The target is a bacterial thioredoxin-like fold domain-containing protein.

Target sequence: MVEIKIFGKKNCAKCQTTKNKFHFFLKEWKVSDKVKVSFYDMDTVDGLAEGAFYGVGEVPTSILEKDGREEARWTGEVPKSEDFKKYLRERP

Starting antibody Fv, with heavy and light chains each numbered sequentially: VH: EVKLEESGGGLVQPGGSMKLSCAASGFTFSKYDMDWVRQSPEKGLEWVAEIMSKSFNYATNYAESVKGRFTISRDDSRSVVYLQMNNLKPEDTGIYYCTGNRMEYWGQGTTLTVSS VL: DIVLTQSPASLAVSLGQRATISCRASESVTDDEVSFMNWFQQKAGQPPKFLIYAASRLESGVPARFSGSGSGTDFSLIIHPVEEDDTAVYFCQQSLQNPVTFGGGTKLEIK

Co-folded model of the target and the binder:
Amino acid sequence: MVEIKIFGKKNCAKCQTTKNKFHFFLKEWKVSDKVKVSFYDMDTVDGLAEGAFYGVGEVPTSILEKDGREEARWTGEVPKSEDFKKYLRERP
Amino acid sequence: EVKLEESGGGLVQPGGSMKLSCAASGFTFSKYDMDWVRQSPEKGLEWVAEIMSKSFNYATNYAESVKGRFTISRDDSRSVVYLQMNNLKPEDTGIYYCTGNRMEYWGQGTTLTVSS
Amino acid sequence: DIVLTQSPASLAVSLGQRATISCRASESVTDDEVSFMNWFQQKAGQPPKFLIYAASRLESGVPARFSGSGSGTDFSLIIHPVEEDDTAVYFCQQSLQNPVTFGGGTKLEIK
């Protein structure tokens, strides 16, 4: 199971662009059913705690996990689609 | 076939409250973001609120003009999205559309009139 | 907020001719080589209907006589050849940044 964790704030333009971009490309590549995307609001207690667990110091931060293991992270930026697409290809 | 059906519109005095409902069918409701968009002759099409899918932890966002007065919510088990509108103003008058999947699907709209 | 300015406000086009509708964004809606510009058609008494996404990609069931182009801040919807059924108001909409925003609309009439 692939999971993408987006750490951000509601008033953050790059954070919202990151969310919108993942939504677009996951639909475009027809993998929306295979990928969970979670948005953690760093202005909430739960979001801040989750961010601390993952060592998040800057928003947006996107973390891609496969089977609970971190495979990639993008800090302070909107990820490029080429960079996150390669983690969405299944391997035996 | 995707269907979105709004209800709950009508005439209300300024300062009043109204709750809109939107019943959805024909798709897996929990996988889709839902939005309210309103339309008036003066302002055209104006996004009002979004509530994201379960995968996005049901995050909500509001247009600045309605923030603090409107609350969007959803019930995935009943496939319904709601818009609670408080402290209504004449400028809130318009046709309110329920939309899904980043505005790919639209309901027929329900009319809200805020007038004394 | 990204402001979308459509032009013209209205146009009348002869049957079979070309209609061109422009949409200009106050800042780029293109990211990662994808333009997050969408187009909607609204006929009288009906809700908007989704036509084009990603500036140029037709939604399923949309006739091939509709096309879209542009990138960055400048976009166009083109209808060729225009048919009687195309009488409607057309809206552009950007979906890159929240809040999502719409253009003011362009009314198309068939002569």

All structures and binding changes here are computed predictions, not observations.

## Mutant 1

The starting design, the first template, receives heavy N57D, R102G and M103F, and light L96K. Heavy N57 grazes target S38, heavy R102 packs against target H23, heavy M103 makes no lasting contact, and light L96 touches target T17 and N20.

With these replacements, the binder is predicted to bind better, and all four carry forward. Heavy D57 hydrogen-bonds to target S38 and light K96 keeps the old contacts, while heavy G102 and F103 touch little or nothing. The new bond may help, but no replacement is isolated.

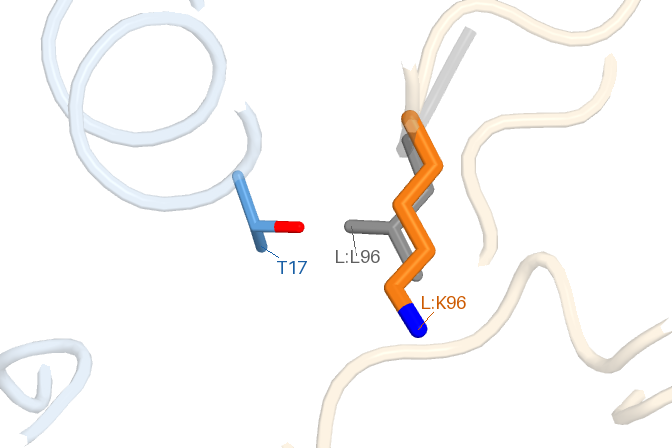
Light L96K beside target T17, with the old side chain gray, the new one orange and target residues blue. Throughout, dashed lines are the polar contacts of just the one model drawn; the text counts only contacts that most of the models share.

## Mutant 2

Heavy S55E and light N98L replace polar residues. The serine hydrogen-bonds to the target backbone at S32 and V37, the asparagine to target Q16 and N20.

This mutant is predicted to bind far less tightly than the template. Those bonds vanish, probably because glutamate crowds a close backbone approach and leucine's side chain cannot hydrogen-bond.

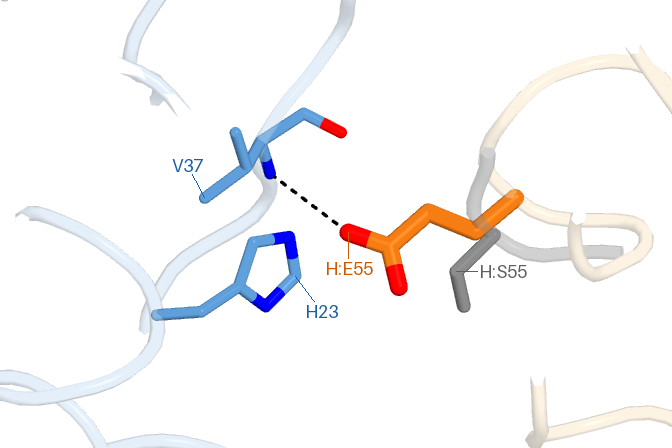
Heavy S55E near target H23 and V37, with the old binder overlaid on the new pose.

## Mutant 3

Heavy F56I accompanies light R57P. The phenylalanine rests on target H23 and V37, and the arginine forms a salt bridge with target E28.

The modelled interaction loses much of its strength, and no reliable pose emerges. Losing either the ring or the charge could be responsible.

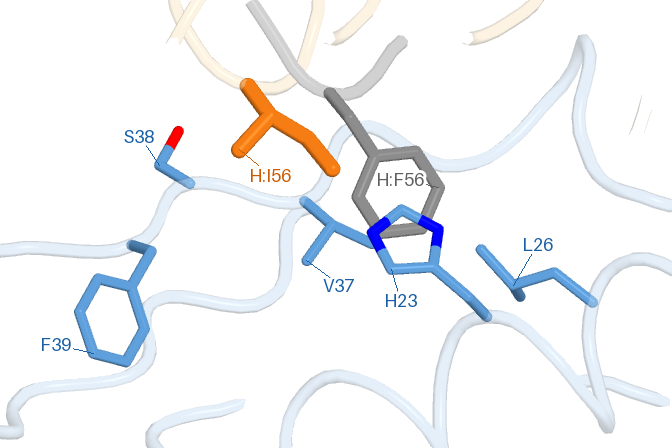
Heavy F56I with target H23, L26, V37, S38 and F39.

## Mutant 4

Here heavy F56P joins light D31E, D32Y and S95T. Heavy F56 covers target H23 and V37, light D31 and D32 pair with target K21 and K80 respectively, and light S95 brushes target N20.

Predicted binding is diminished. The pose shifts, with heavy P56 against target Y40 and light Y32 against target T17 and V78. Light T95 gains a backbone bond to target N20, which apparently cannot offset losses that include both salt bridges.

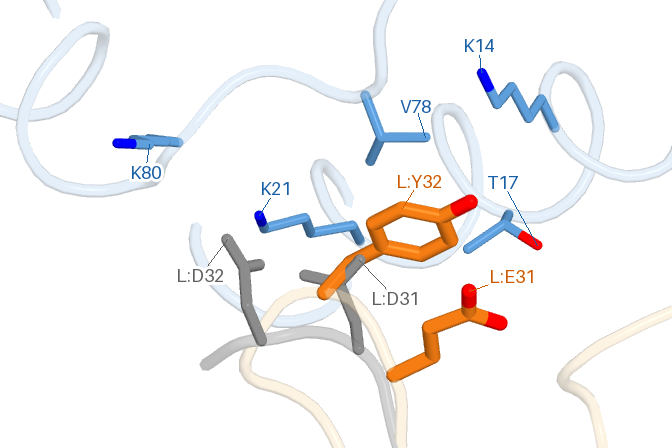
Light D32Y and D31E among target K14, T17, K21, V78 and K80.

## Mutant 5

Heavy F56L alters the ring on target H23 and V37. Light Q97E alters a glutamine hydrogen-bonded to target A13 and T17.

With both in place, the binder is expected to bind far worse. Leucine reaches target V37 and S38 but leaves H23. Glutamate loses both hydrogen bonds, perhaps because it lacks the amide's donor group.

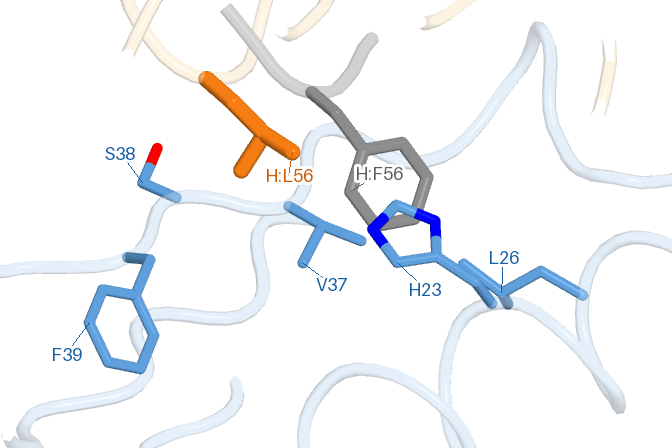
Heavy F56L with target H23, L26, V37, S38 and F39.

## Mutant 6

Light V34T and F36S change residues that together pack against target K21, F24 and F25.

The mutant is predicted to bind much less tightly than the template and has no dependable pose. Small hydroxyl side chains probably cover this aromatic patch poorly.

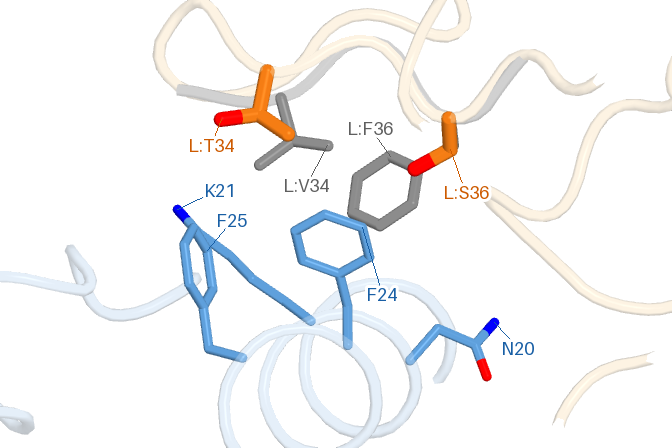
Light V34T and F36S, overlaid on the earlier pose, near target N20, K21, F24 and F25.

## Mutant 7

Heavy F56L, at the contact with target H23 and V37, is paired with light D32A, at the salt bridge to target K80.

The computed interaction weakens sharply. The pose moves, leucine again misses target H23, and alanine holds nothing. Heavy E50 also loses target K19, suggesting disruption beyond the replaced sites.

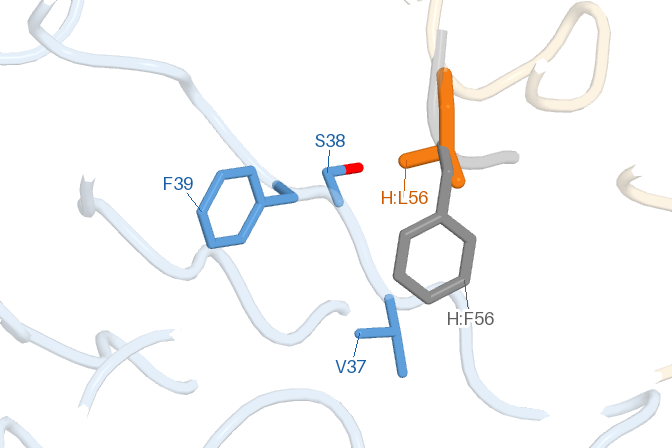
Heavy F56L near target V37, S38 and F39, with the old binder overlaid on the new pose.

## Mutant 8

Here the replacements are heavy D33V and light E33F. The aspartate hydrogen-bonds to target H23, while the glutamate pairs with target K21, hydrogen-bonds to S81 and touches K80.

Predicted binding is greatly diminished. The pose shifts and neither new residue keeps a contact, suggesting that these sites need polar partners.

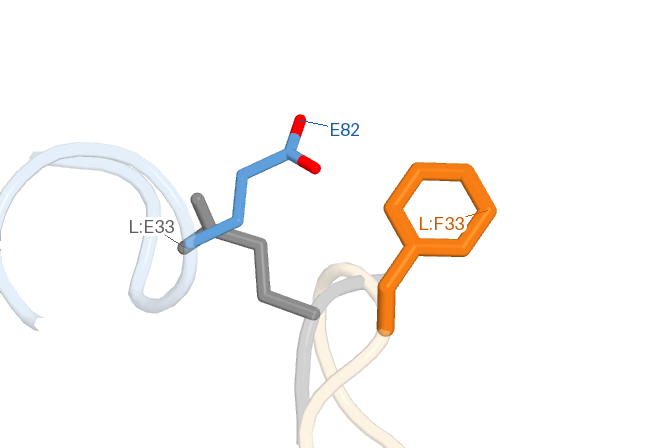
Light E33F near target E82, with the old binder overlaid on the new pose.

## Mutant 9

Heavy F56L now accompanies light F36Y. The heavy ring lies on target H23 and V37, the light ring on target K21 and F24.

With these changes, the binder is predicted to bind far worse, and its placement is uncertain. Every mutant containing heavy F56L fares badly, so tyrosine's added hydroxyl need not be the cause.

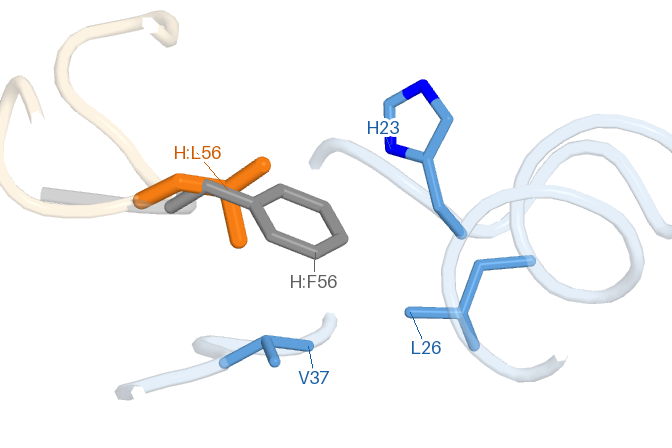
Heavy F56L with target H23, L26 and V37.

## Mutant 10

Light E33Y and N98R replace the glutamate contacting target K21, K80 and S81 and the asparagine bonded to target Q16 and N20.

This mutant is expected to bind far less tightly than the template. It adopts a different pose, with tyrosine on target E82 and arginine on target F24. The lost polar contacts probably helped orient the light chain.

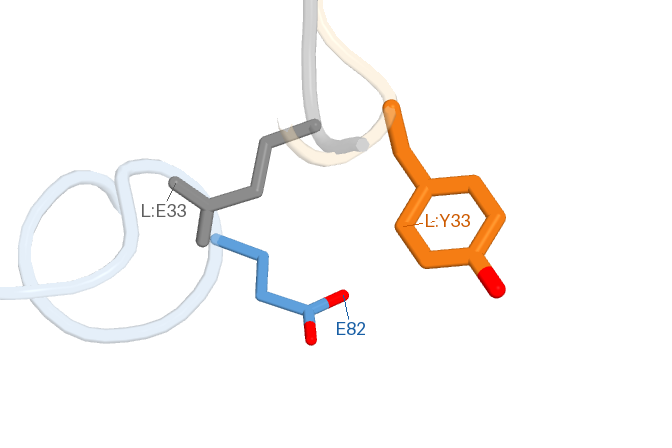
Light E33Y near target E82, with the old binder overlaid on the new pose.

## Mutant 11

Light V34A and F36D revisit the pair covering target K21, F24 and F25.

The modelled interaction loses considerable strength, with no convincing pose. As in mutant 6, reduced hydrophobic cover is a likely reason, and nearby target K21 evidently does not make aspartate enough to compensate.

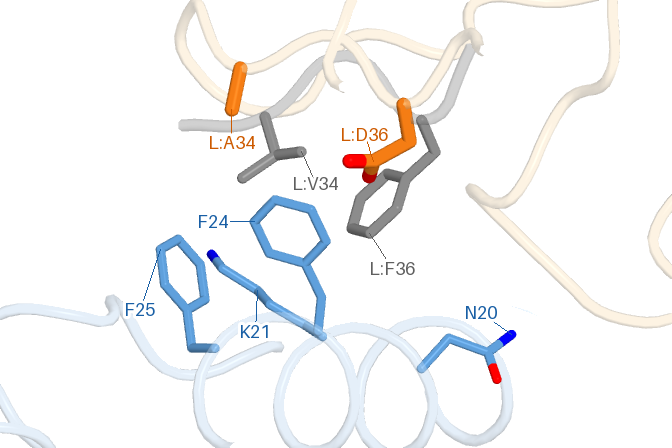
Light F36D and V34A, overlaid on the earlier pose, near target N20, K21, F24 and F25.

## Mutant 12

Here heavy E50D, M52R and G102S join light Y53F. Heavy E50 pairs with target K19, and heavy M52 packs against target H23. Heavy G102 skims target K27, as light Y53 does target F24 and E28.

Predicted binding falls steeply, and no trustworthy pose results. Arginine might repel target K19, but its effect cannot be separated from the other replacements.

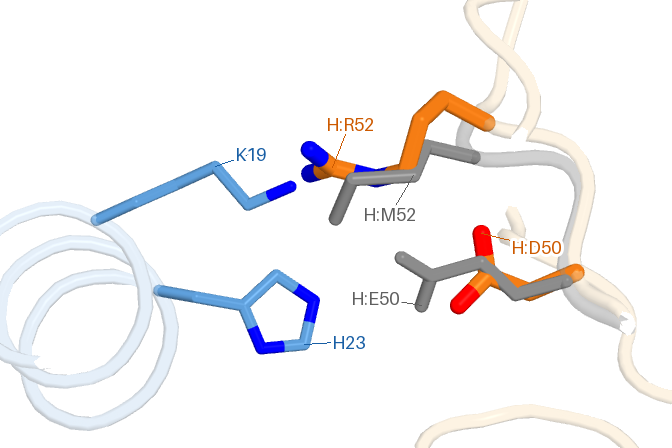
Heavy M52R and E50D, overlaid on the earlier pose, near target K19 and H23.

## Mutant 13

Heavy E50D and M52E change the residues meeting target K19 and H23, respectively.

With this pair, the binder is expected to bind better, and it becomes the template. The shorter heavy D50 loses contact, while heavy E52 takes over the salt bridge, perhaps from a better position. Heavy E50D alone therefore seems unlikely to explain mutant 12.

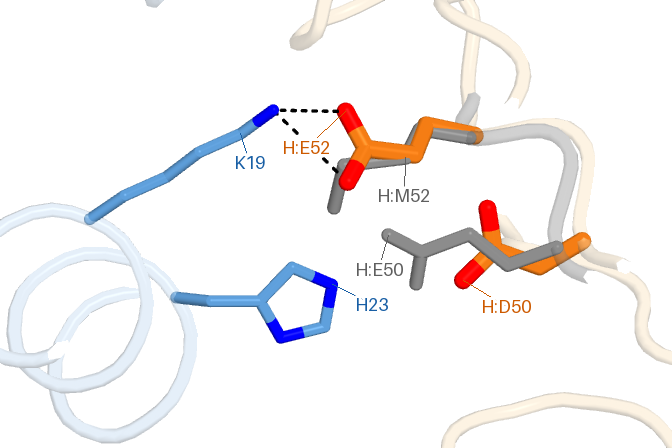
Heavy M52E and E50D beside target K19 and H23.

## Mutant 14

Heavy K31Y replaces a lysine that packs and pairs with target D33. Heavy G102Q replaces a glycine just reaching target K27.

The mutant is predicted to bind more tightly than the template, and both replacements are kept. Tyrosine retains the packing without the salt bridge. Glutamine packs against target H23 and K27 and hydrogen-bonds to the H23 backbone. It may fill a gap, though neither change is tested alone.

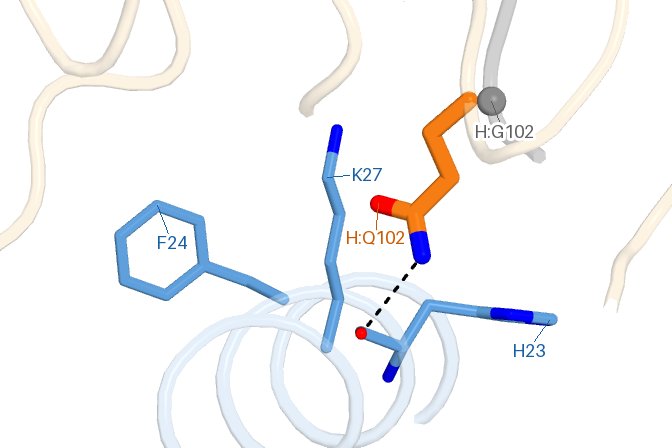
Heavy G102Q beside target H23, F24 and K27.

## Mutant 15

Heavy F56W enlarges a ring now touching target K19, F22, H23, L26 and V37. Light D32Q replaces an aspartate paired with target K21 and hydrogen-bonded to S81.

The computed interaction loses strength against the template. Tryptophan keeps the ring's contacts and adds target I6. Glutamine touches target K80 and keeps the bond to the S81 backbone, but loses the salt bridge and the other S81 bond. These losses may outweigh the extra packing, or tryptophan may be too large.

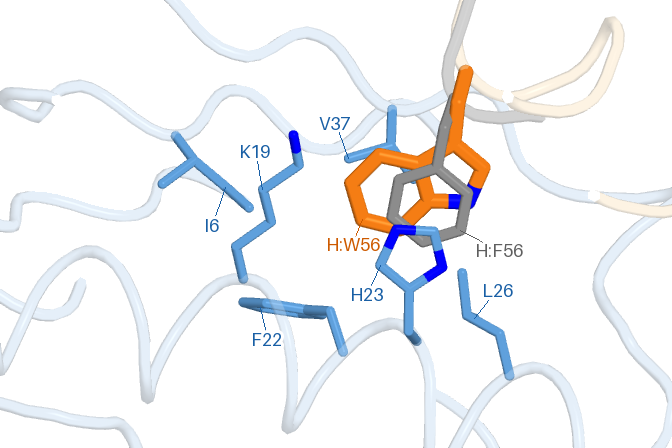
Heavy F56W among target I6, K19, F22, H23, L26 and V37.

## What the predictions favor

Mutant 14 is the best design overall, with a confidently modelled interface and far better predicted binding than the start.

Final sequence: VH: EVKLEESGGGLVQPGGSMKLSCAASGFTFSYYDMDWVRQSPEKGLEWVADIESKSFDYATNYAESVKGRFTISRDDSRSVVYLQMNNLKPEDTGIYYCTGNQFEYWGQGTTLTVSS VL: DIVLTQSPASLAVSLGQRATISCRASESVTDDEVSFMNWFQQKAGQPPKFLIYAASRLESGVPARFSGSGSGTDFSLIIHPVEEDDTAVYFCQQSKQNPVTFGGGTKLEIK

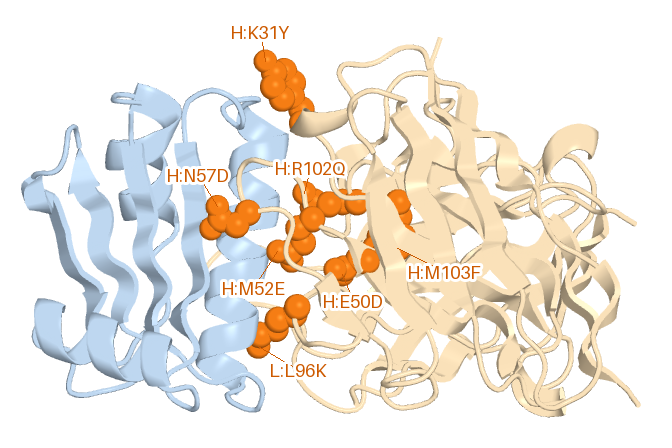
The final complex, with the target pale blue, the binder pale orange and side chains differing from the start as orange spheres.

The predictions favor hydrophobic cover at two sites: heavy F56 between target H23 and V37, and light V34 and F36 over target F24 and F25. Acids meet the target's lysines: heavy E52 at K19, heavy D57 at K36, heavy E104 at K27, light D31 and D32 at K21, and light E33 at K85. Light R57 complements target E28.

Hydrogen bonds favor a small serine at heavy 55, aspartate at heavy 33, and amides at heavy 102 and light 97 and 98.

Replacements always come in groups, so individual preferences remain inferences. The predictions argue against replacing heavy F56, shrinking the light chain's hydrophobic pair, neutralizing its acidic loop, or disrupting these hydrogen bonds.